A protein surface that mixes acidic, polar and greasy side chains poses an awkward chemical problem: a binder must displace water from it while offering new partners to the polar groups it buries. The site here, on an acetolactate synthase from Gammaproteobacteria, spread such a mixture across strands, helices and loops.

Target sequence, possibly a single domain: MTQHTLTIQATSRPELLERVLRITRHRGFMVKQFSMAHSEDCQSVDIEVTVDSERPISALYHQLDKLWDVNGVTILEQQQKQQISA

Starting binder, a 119-residue nanobody: QLQLVESGGGLVQAGGSLRLSCTASGRIAIAGWFRQGPGKEREFVALILWLSGSAYYADSVKGRFTISRDNAKNTLYLQMNSLKSEDTAVYYCAANPKYKGYAYEYDYWGKGTRVTVSS

The two are predicted to dock like this:
Amino acid sequence: MTQHTLTIQATSRPELLERVLRITRHRGFMVKQFSMAHSEDCQSVDIEVTVDSERPISALYHQLDKLWDVNGVTILEQQQKQQISA
Amino acid sequence: QLQLVESGGGLVQAGGSLRLSCTASGRIAIAGWFRQGPGKEREFVALILWLSGSAYYADSVKGRFTISRDNAKNTLYLQMNSLKSEDTAVYYCAANPKYKGYAYEYDYWGKGTRVTVSS
Repeated sequence: MTQHTLTIQATSRPELLERVLRITRHRGFMVKQFSMAHSEDCQSVDIEVTVDSERPISALYHQLDKLWDVNGVTILEQQQKQQISA
Repeated sequence: QLQLVESGGGLVQAGGSLRLSCTASGRIAIAGWFRQGPGKEREFVALILWLSGSAYYADSVKGRFTISRDNAKNTLYLQMNSLKSEDTAVYYCAANPKYKGYAYEYDYWGKGTRVTVSS
């Protein structure tokens, strides 16, 4: 199991959180930690999600980045890791 | 085009403290500090998510360094305490105006500010 944290910036919509969590579970990633913060104007949301999986984190990254209401996704590696796997 | 200007570097004795600043010309979504010591590869020091203020640190600096930002001044800071000789490096500010890719793959970099820790 390898732990990764993703940060997601998206348009604030009711179904967004459910869709992010559903995709994460469906792709075989276990959610270990989750938090959300709205922008000051409440039009956007930042999501930080920490996941465990034996699958490459890039697979989850690409699926989340394809969502039309997602404006961007960044992969935060645990401390010392700089390995990027396709 | 995002421009980043670092300041605050200098000479300090081991055990001392120093605060670095980085002023940005535009929107930041994620920003961080990197450093490159003599004859070494550039390494991650710390990053901050601009909206939430969540901070992440390299193990080598945890508990000694604190990253922060000031939204009003569009400025990133690095407070460095309990400095050691191995902290001697050129420190670089880096940022992206949008989340993308890996957190260490920044498109915009400052020119760096030198920190020398004498022992």

All structures and binding outcomes below were computed, and none was measured. Numbering runs sequentially along each chain, not by an antibody scheme. Each mutant was compared with the parent sequence, the best design up to that point.

## Tyrosine 102 to glutamine

The binder's Tyr102 rested against target Ile75 and Glu77. Engineered into the parent sequence, glutamine was predicted to loosen binding and was dropped. No reliable pose emerged, so the loss of ring packing was only a plausible explanation.

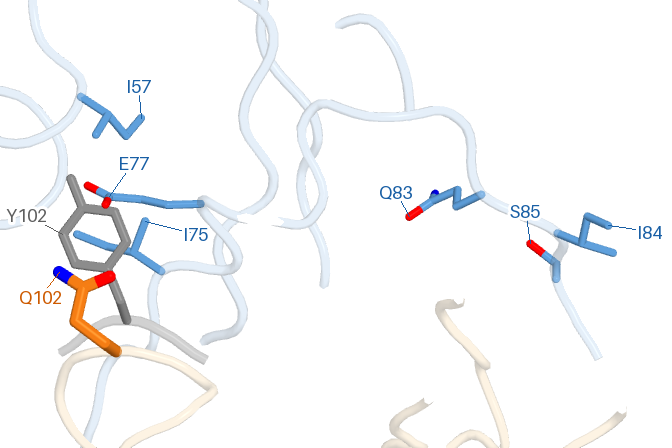
Tyrosine 102 (gray) to glutamine (orange), with target residues including Ile75 and Glu77 in blue. Dashes in these pictures mark polar contacts in a single prediction; the text counts only contacts that most of the models share.

## Tyrosine 99 to arginine

The binder's Tyr99 lay against target Thr7, Ile8, Gln9, Gly72, Val73 and Thr74, and both touched and hydrogen-bonded to Asp46. Arginine made a poorer predicted binder, so tyrosine stayed.

Arginine formed a salt bridge with target Asp46 and hydrogen bonds to Thr7 and the Val73 backbone, but the pose shifted and binder Ser54 and Gly101 lost hydrogen bonds. Pairing charges apparently could not replace the ring's fit.

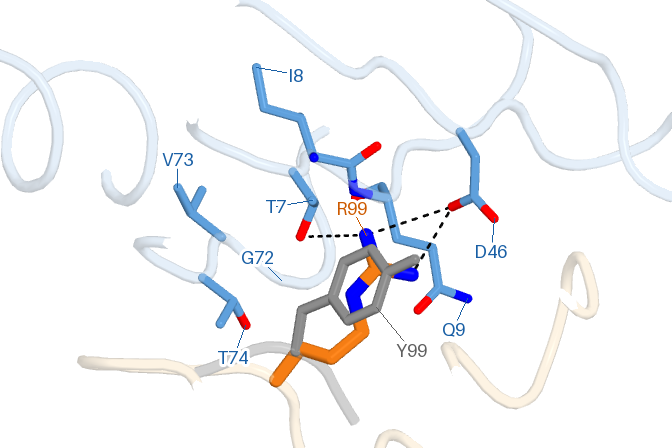
Tyrosine 99 to arginine, with target Thr7, Gln9 and Asp46.

## Tyrosine 104 to phenylalanine

The binder's Tyr104 leaned on target Glu77. With phenylalanine, binding was expected to persist unchanged, and the parent sequence stood. The ring now met target Gln78, and the hydroxyl seemed dispensable.

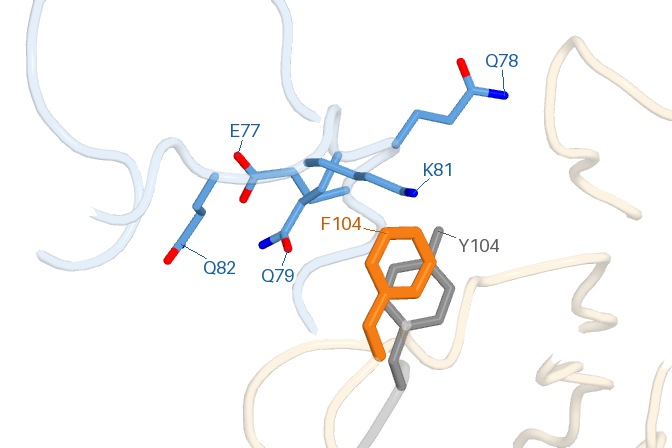
Tyrosine 104 to phenylalanine, with target Glu77 and Gln78.

## Lysine 100 to glycine

The binder's Lys100 hydrogen-bonded through its backbone to target Val73 and Thr74. The swap to glycine made no difference to modelled complex formation and was not kept. Those bonds survived, suggesting that the side chain had added little.

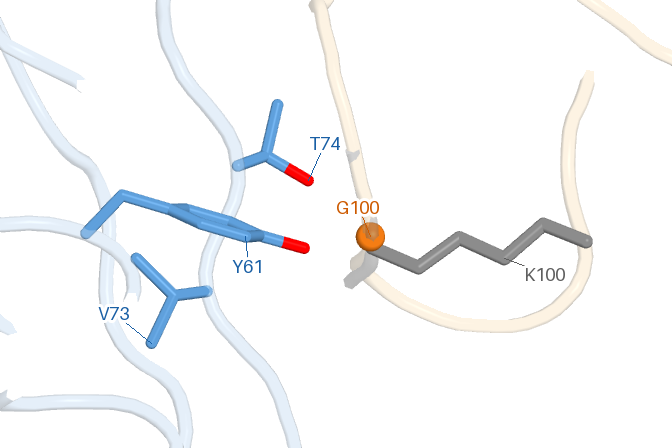
Lysine 100 to glycine, with target Val73 and Thr74.

## Tyrosine 102 to phenylalanine

This swap removed only the hydroxyl from the binder ring beside target Ile75 and Glu77. The mutant's predicted binding strength held steady, and tyrosine remained. Phenylalanine still covered target Ile75; together with the glutamine result, this pointed to the ring as the useful part.

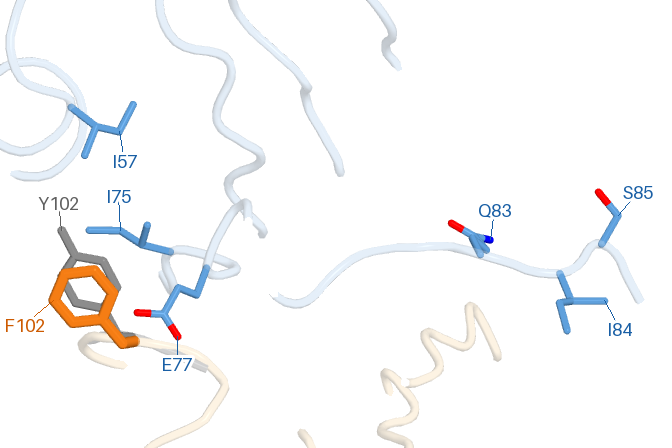
Tyrosine 102 to phenylalanine, with target Ile75 and Glu77.

## Glycine 101 to aspartate

The backbone of binder Gly101 hydrogen-bonded to target Tyr61, Val73 and Ile75. Introducing aspartate loosened computed binding, so glycine stayed. The mutant could not be placed with confidence. A charged side chain may have been hard to accommodate where the backbones ran so close.

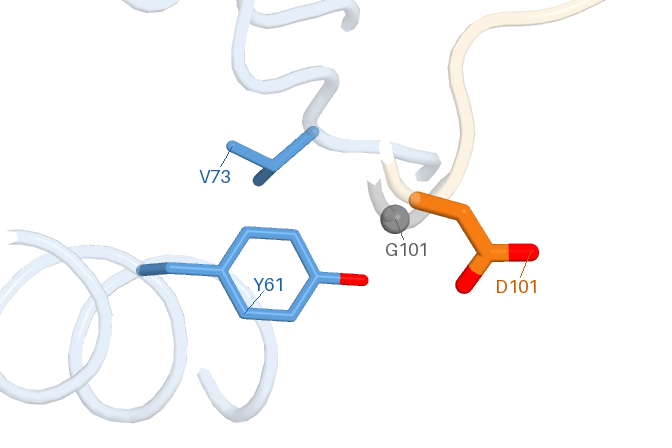
Glycine 101 to aspartate, with target Tyr61 and Val73.

## Tyrosine 56 to leucine

The binder's Tyr56 sat against target Leu76. Leucine gave an equivalent predicted binder and was not adopted. It only grazed Leu76, and binder Tyr102 lost touch with target Glu77, so neither contact appeared decisive.

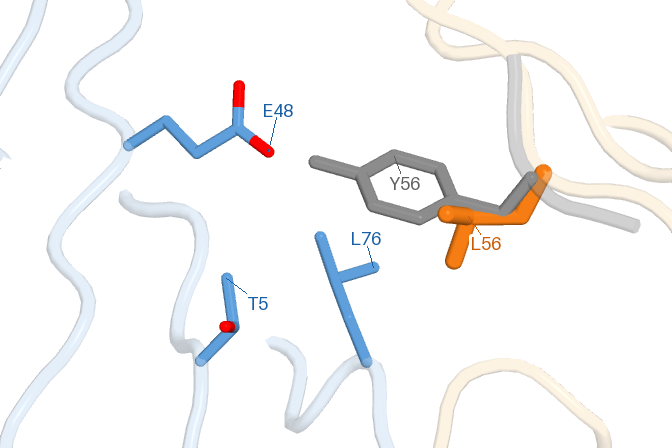
Tyrosine 56 to leucine, with target Glu48 and Leu76.

## Serine 54 to histidine

The binder's Ser54 hydrogen-bonded to target Glu48. With histidine in its place, binding was expected to stay level, and serine was retained. Histidine kept the bond and added packing against Glu48, suggesting that either polar side chain could serve.

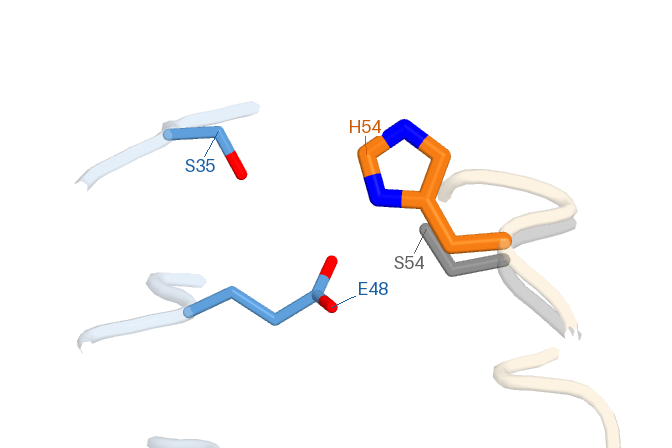
Serine 54 to histidine, with target Ser35 and Glu48.

## Lysine 98 to glutamine

The binder's Lys98 donated a hydrogen bond to the backbone of target Asn71. Glutamine brought neither gain nor loss in predicted binding and was set aside. It made no lasting contact, although a new bond from binder Ser52 to target Glu48 may have compensated.

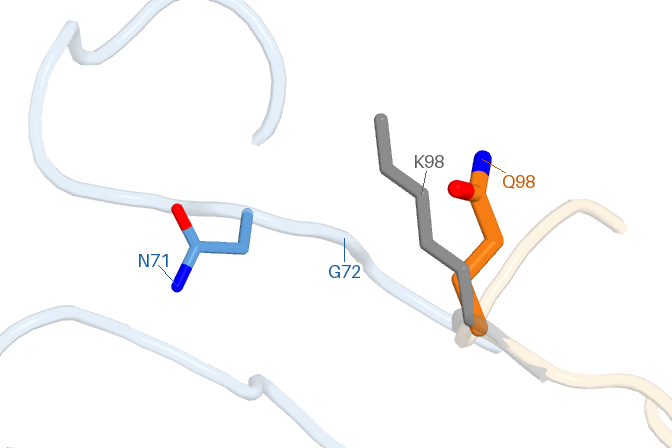
Lysine 98 to glutamine, with target Asn71 and Gly72.

## Serine 52 to isoleucine

In the parent sequence, Ser52 scarcely reached target Glu48. For the isoleucine mutant, predicted binding strength grew, and it became the new parent sequence.

Isoleucine lay across target Asp46, Ile47 and Glu48, while binder Phe44 gained contact with target Gln80. Even acidic residues offer carbon atoms for packing, and the larger, branched side chain probably covered surface that serine had left open.

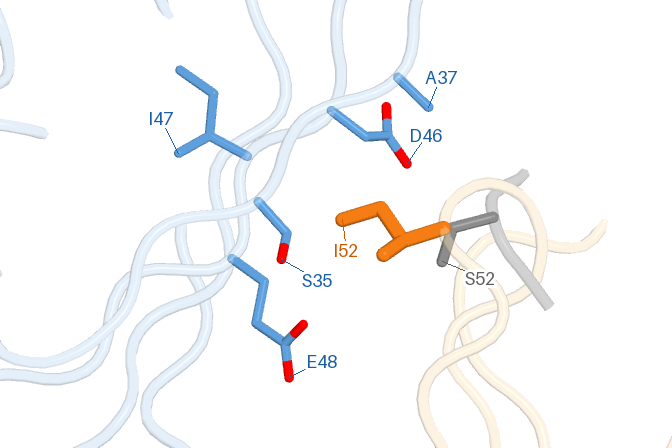
Serine 52 to isoleucine, with target Asp46, Ile47 and Glu48.

## Tyrosine 99 to arginine, alongside Ile52

The binder's Tyr99 still bonded to target Asp46 and nestled between the strands carrying Thr7 and Thr74. Built into the new parent sequence, arginine was predicted to loosen binding greatly and was discarded. This time no dependable pose was found, consistent with the ring serving as an anchor.

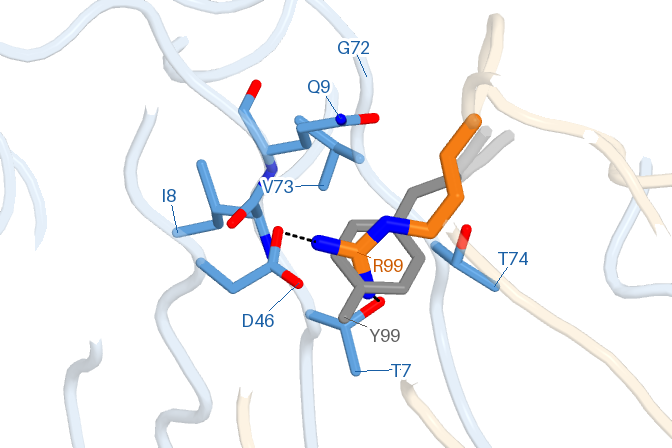
Tyrosine 99 to arginine, with target Thr7, Asp46 and Thr74.

## Tyrosine 104 to valine

By now, binder Tyr104 only brushed target Gln80. Relative to the parent sequence, valine made a better predicted binder and was carried forward with Ile52.

Valine packed against target Thr74, Leu76 and Gln79, and its backbone bonded to Thr74. The pose shifted: binder Gly101 also bonded to target Thr74, and binder Tyr102 reached target Ser58 and Tyr61, while contacts with target Gly72 and Val73 were lost. The compact side chain seemingly let the loop settle into a more favorable position.

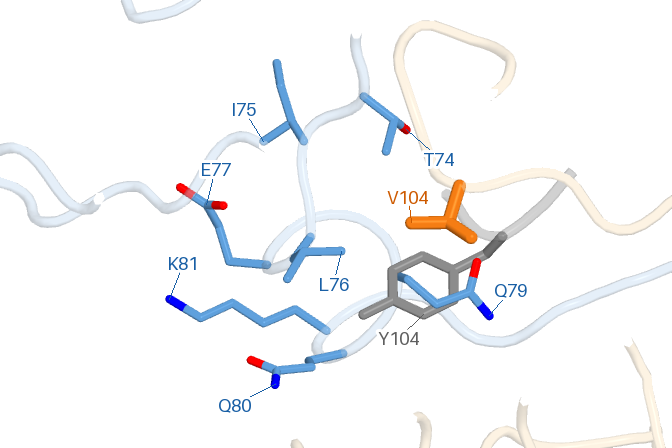
Tyrosine 104 to valine, with target Thr74, Leu76 and Gln79.

## Lysine 98 to arginine

The binder's Lys98 now made only glancing contact with target Gln9. With arginine, binding was expected to remain as it was, and lysine stayed. Arginine was just as peripheral, which probably explained the tolerance, although binder Leu47 lost contact with target Leu76.

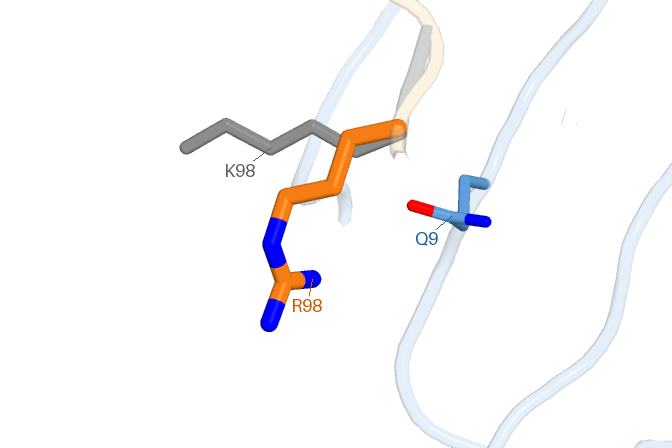
Lysine 98 to arginine, with target Gln9.

## Leucine 51 to tyrosine

The binder's Leu51 touched target Ser39 and Asp46. Tyrosine had no clear consequence for modelled binding and was not kept. It met only Ser39, and binder Phe44 left target Gln79, losses that seemed to cost little.

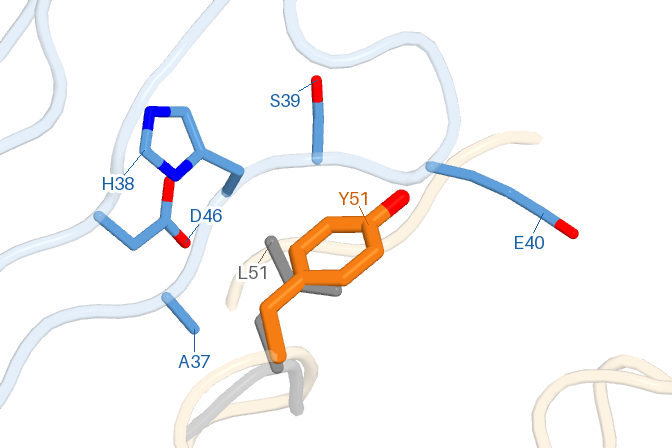
Leucine 51 to tyrosine, with target Ser39 and Asp46.

## Valine 104 to tryptophan

The binder's Val104 was tucked against target Thr74, Leu76 and Gln79. For the tryptophan mutant, computed binding strength shrank, so valine remained.

Tryptophan lay on target Glu77 and Gln78, where the earlier rings had sat. The pose moved, separating binder Gly101 from its bond to target Thr74, and binder Tyr102 from target Ser58 and Tyr61. Bulk here probably prevented the arrangement that valine allowed.

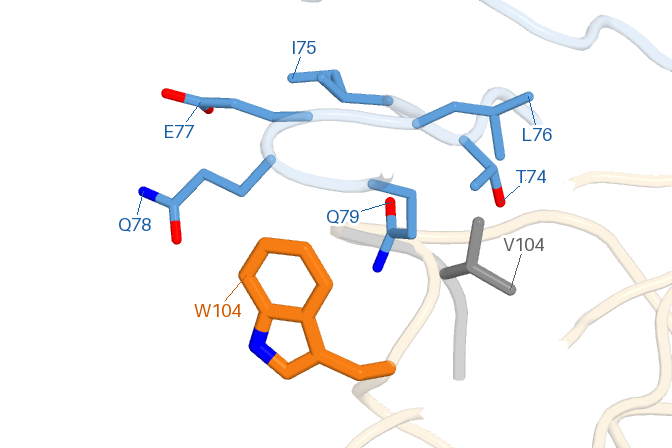
Valine 104 to tryptophan, with target Thr74, Leu76, Glu77 and Gln78.

## Arginine 27 to threonine

The binder's Arg27 skimmed target Gln9 and Ser44. Placed in the parent sequence, threonine preserved predicted binding but was not adopted. It had no consistent target partner, suggesting that this position contributed little.

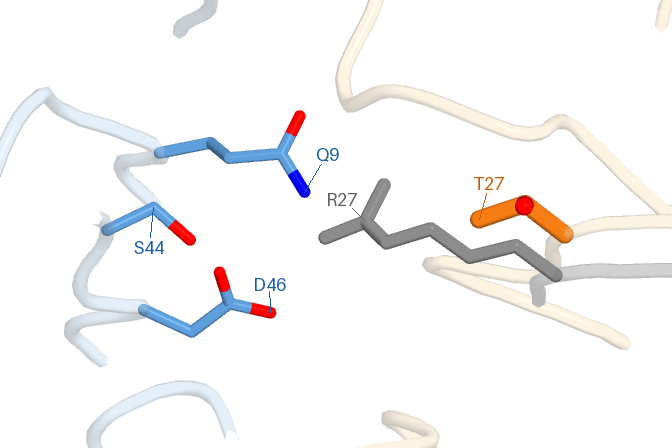
Arginine 27 to threonine, with target Gln9 and Ser44.

## Isoleucine 52 to glutamine

The binder's Ile52 covered target Asp46, Ile47 and Glu48. Glutamine made a far poorer predicted binder, and isoleucine stayed.

Glutamine hydrogen-bonded to target Ser35 and the Asp46 backbone and touched Ala37, and further contacts appeared elsewhere. These gains did not explain so large a drop. Possibly the new bonds merely replaced bonds to water, while isoleucine's nonpolar packing was forfeited.

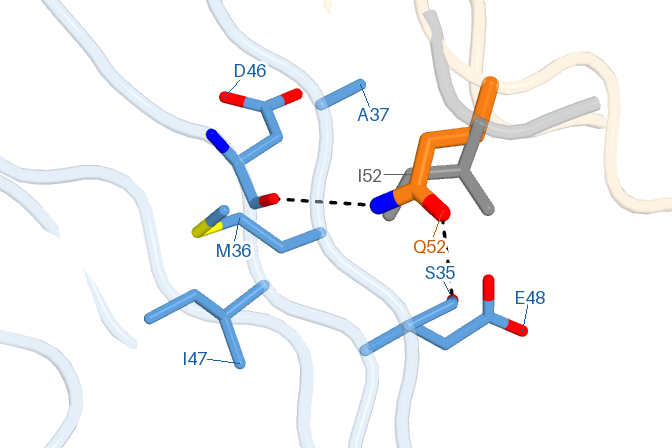
Isoleucine 52 to glutamine, with target Ser35, Ala37 and Asp46.

## Leucine 51 to glutamate

This swap put an acid where binder Leu51 met target Ser39 and Asp46. Binding was expected to persist unchanged, and leucine was retained. Glutamate touched only Asp46, and binder Phe44 lost target Gln79. The contacts did not reveal why neighboring like charges were tolerated.

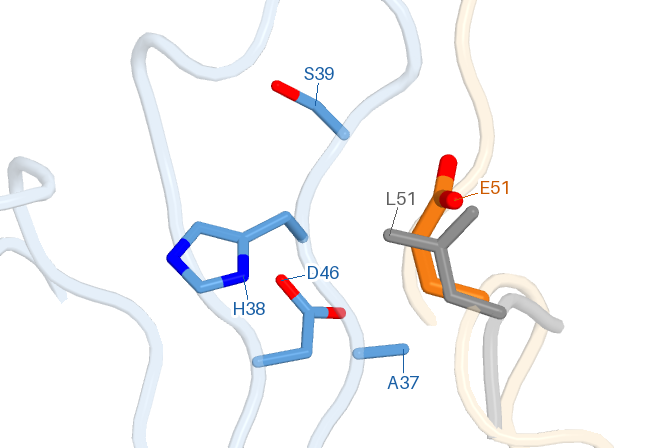
Leucine 51 to glutamate, with target Ser39 and Asp46.

## The final design and what the predictions favored

The best design combined serine 52 to isoleucine with tyrosine 104 to valine. Its predicted binding was far better than that of the starting nanobody, although the interface was modelled with only moderate confidence.

Final sequence: QLQLVESGGGLVQAGGSLRLSCTASGRIAIAGWFRQGPGKEREFVALILWLIGSAYYADSVKGRFTISRDNAKNTLYLQMNSLKSEDTAVYYCAANPKYKGYAVEYDYWGKGTRVTVSS

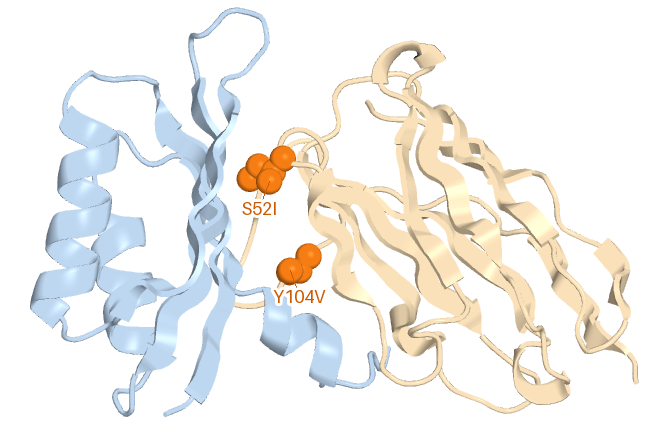
The final complex, with the target in pale blue, the binder in pale orange, and binder Ile52 and Val104 side chains as orange spheres.

The predictions favored branched, nonpolar side chains at two binder positions: isoleucine at 52, across target Asp46 to Glu48, and compact valine at 104, against target Thr74, Leu76 and Gln79. They also favored tyrosine at binder position 99, bonded to target Asp46, an aromatic ring at 102 over target Ile75, and glycine at 101, its backbone bonded to target Thr74. Binder positions 27, 51, 54, 56, 98 and 100 tolerated the swaps tried without gaining from them.

The binder residues to avoid were arginine at 99, aspartate at 101, glutamine at 52 or 102, and a bulky ring at 104. Polar as this site was, the predictions rewarded close packing and backbone hydrogen bonds over added charges or polar side chains.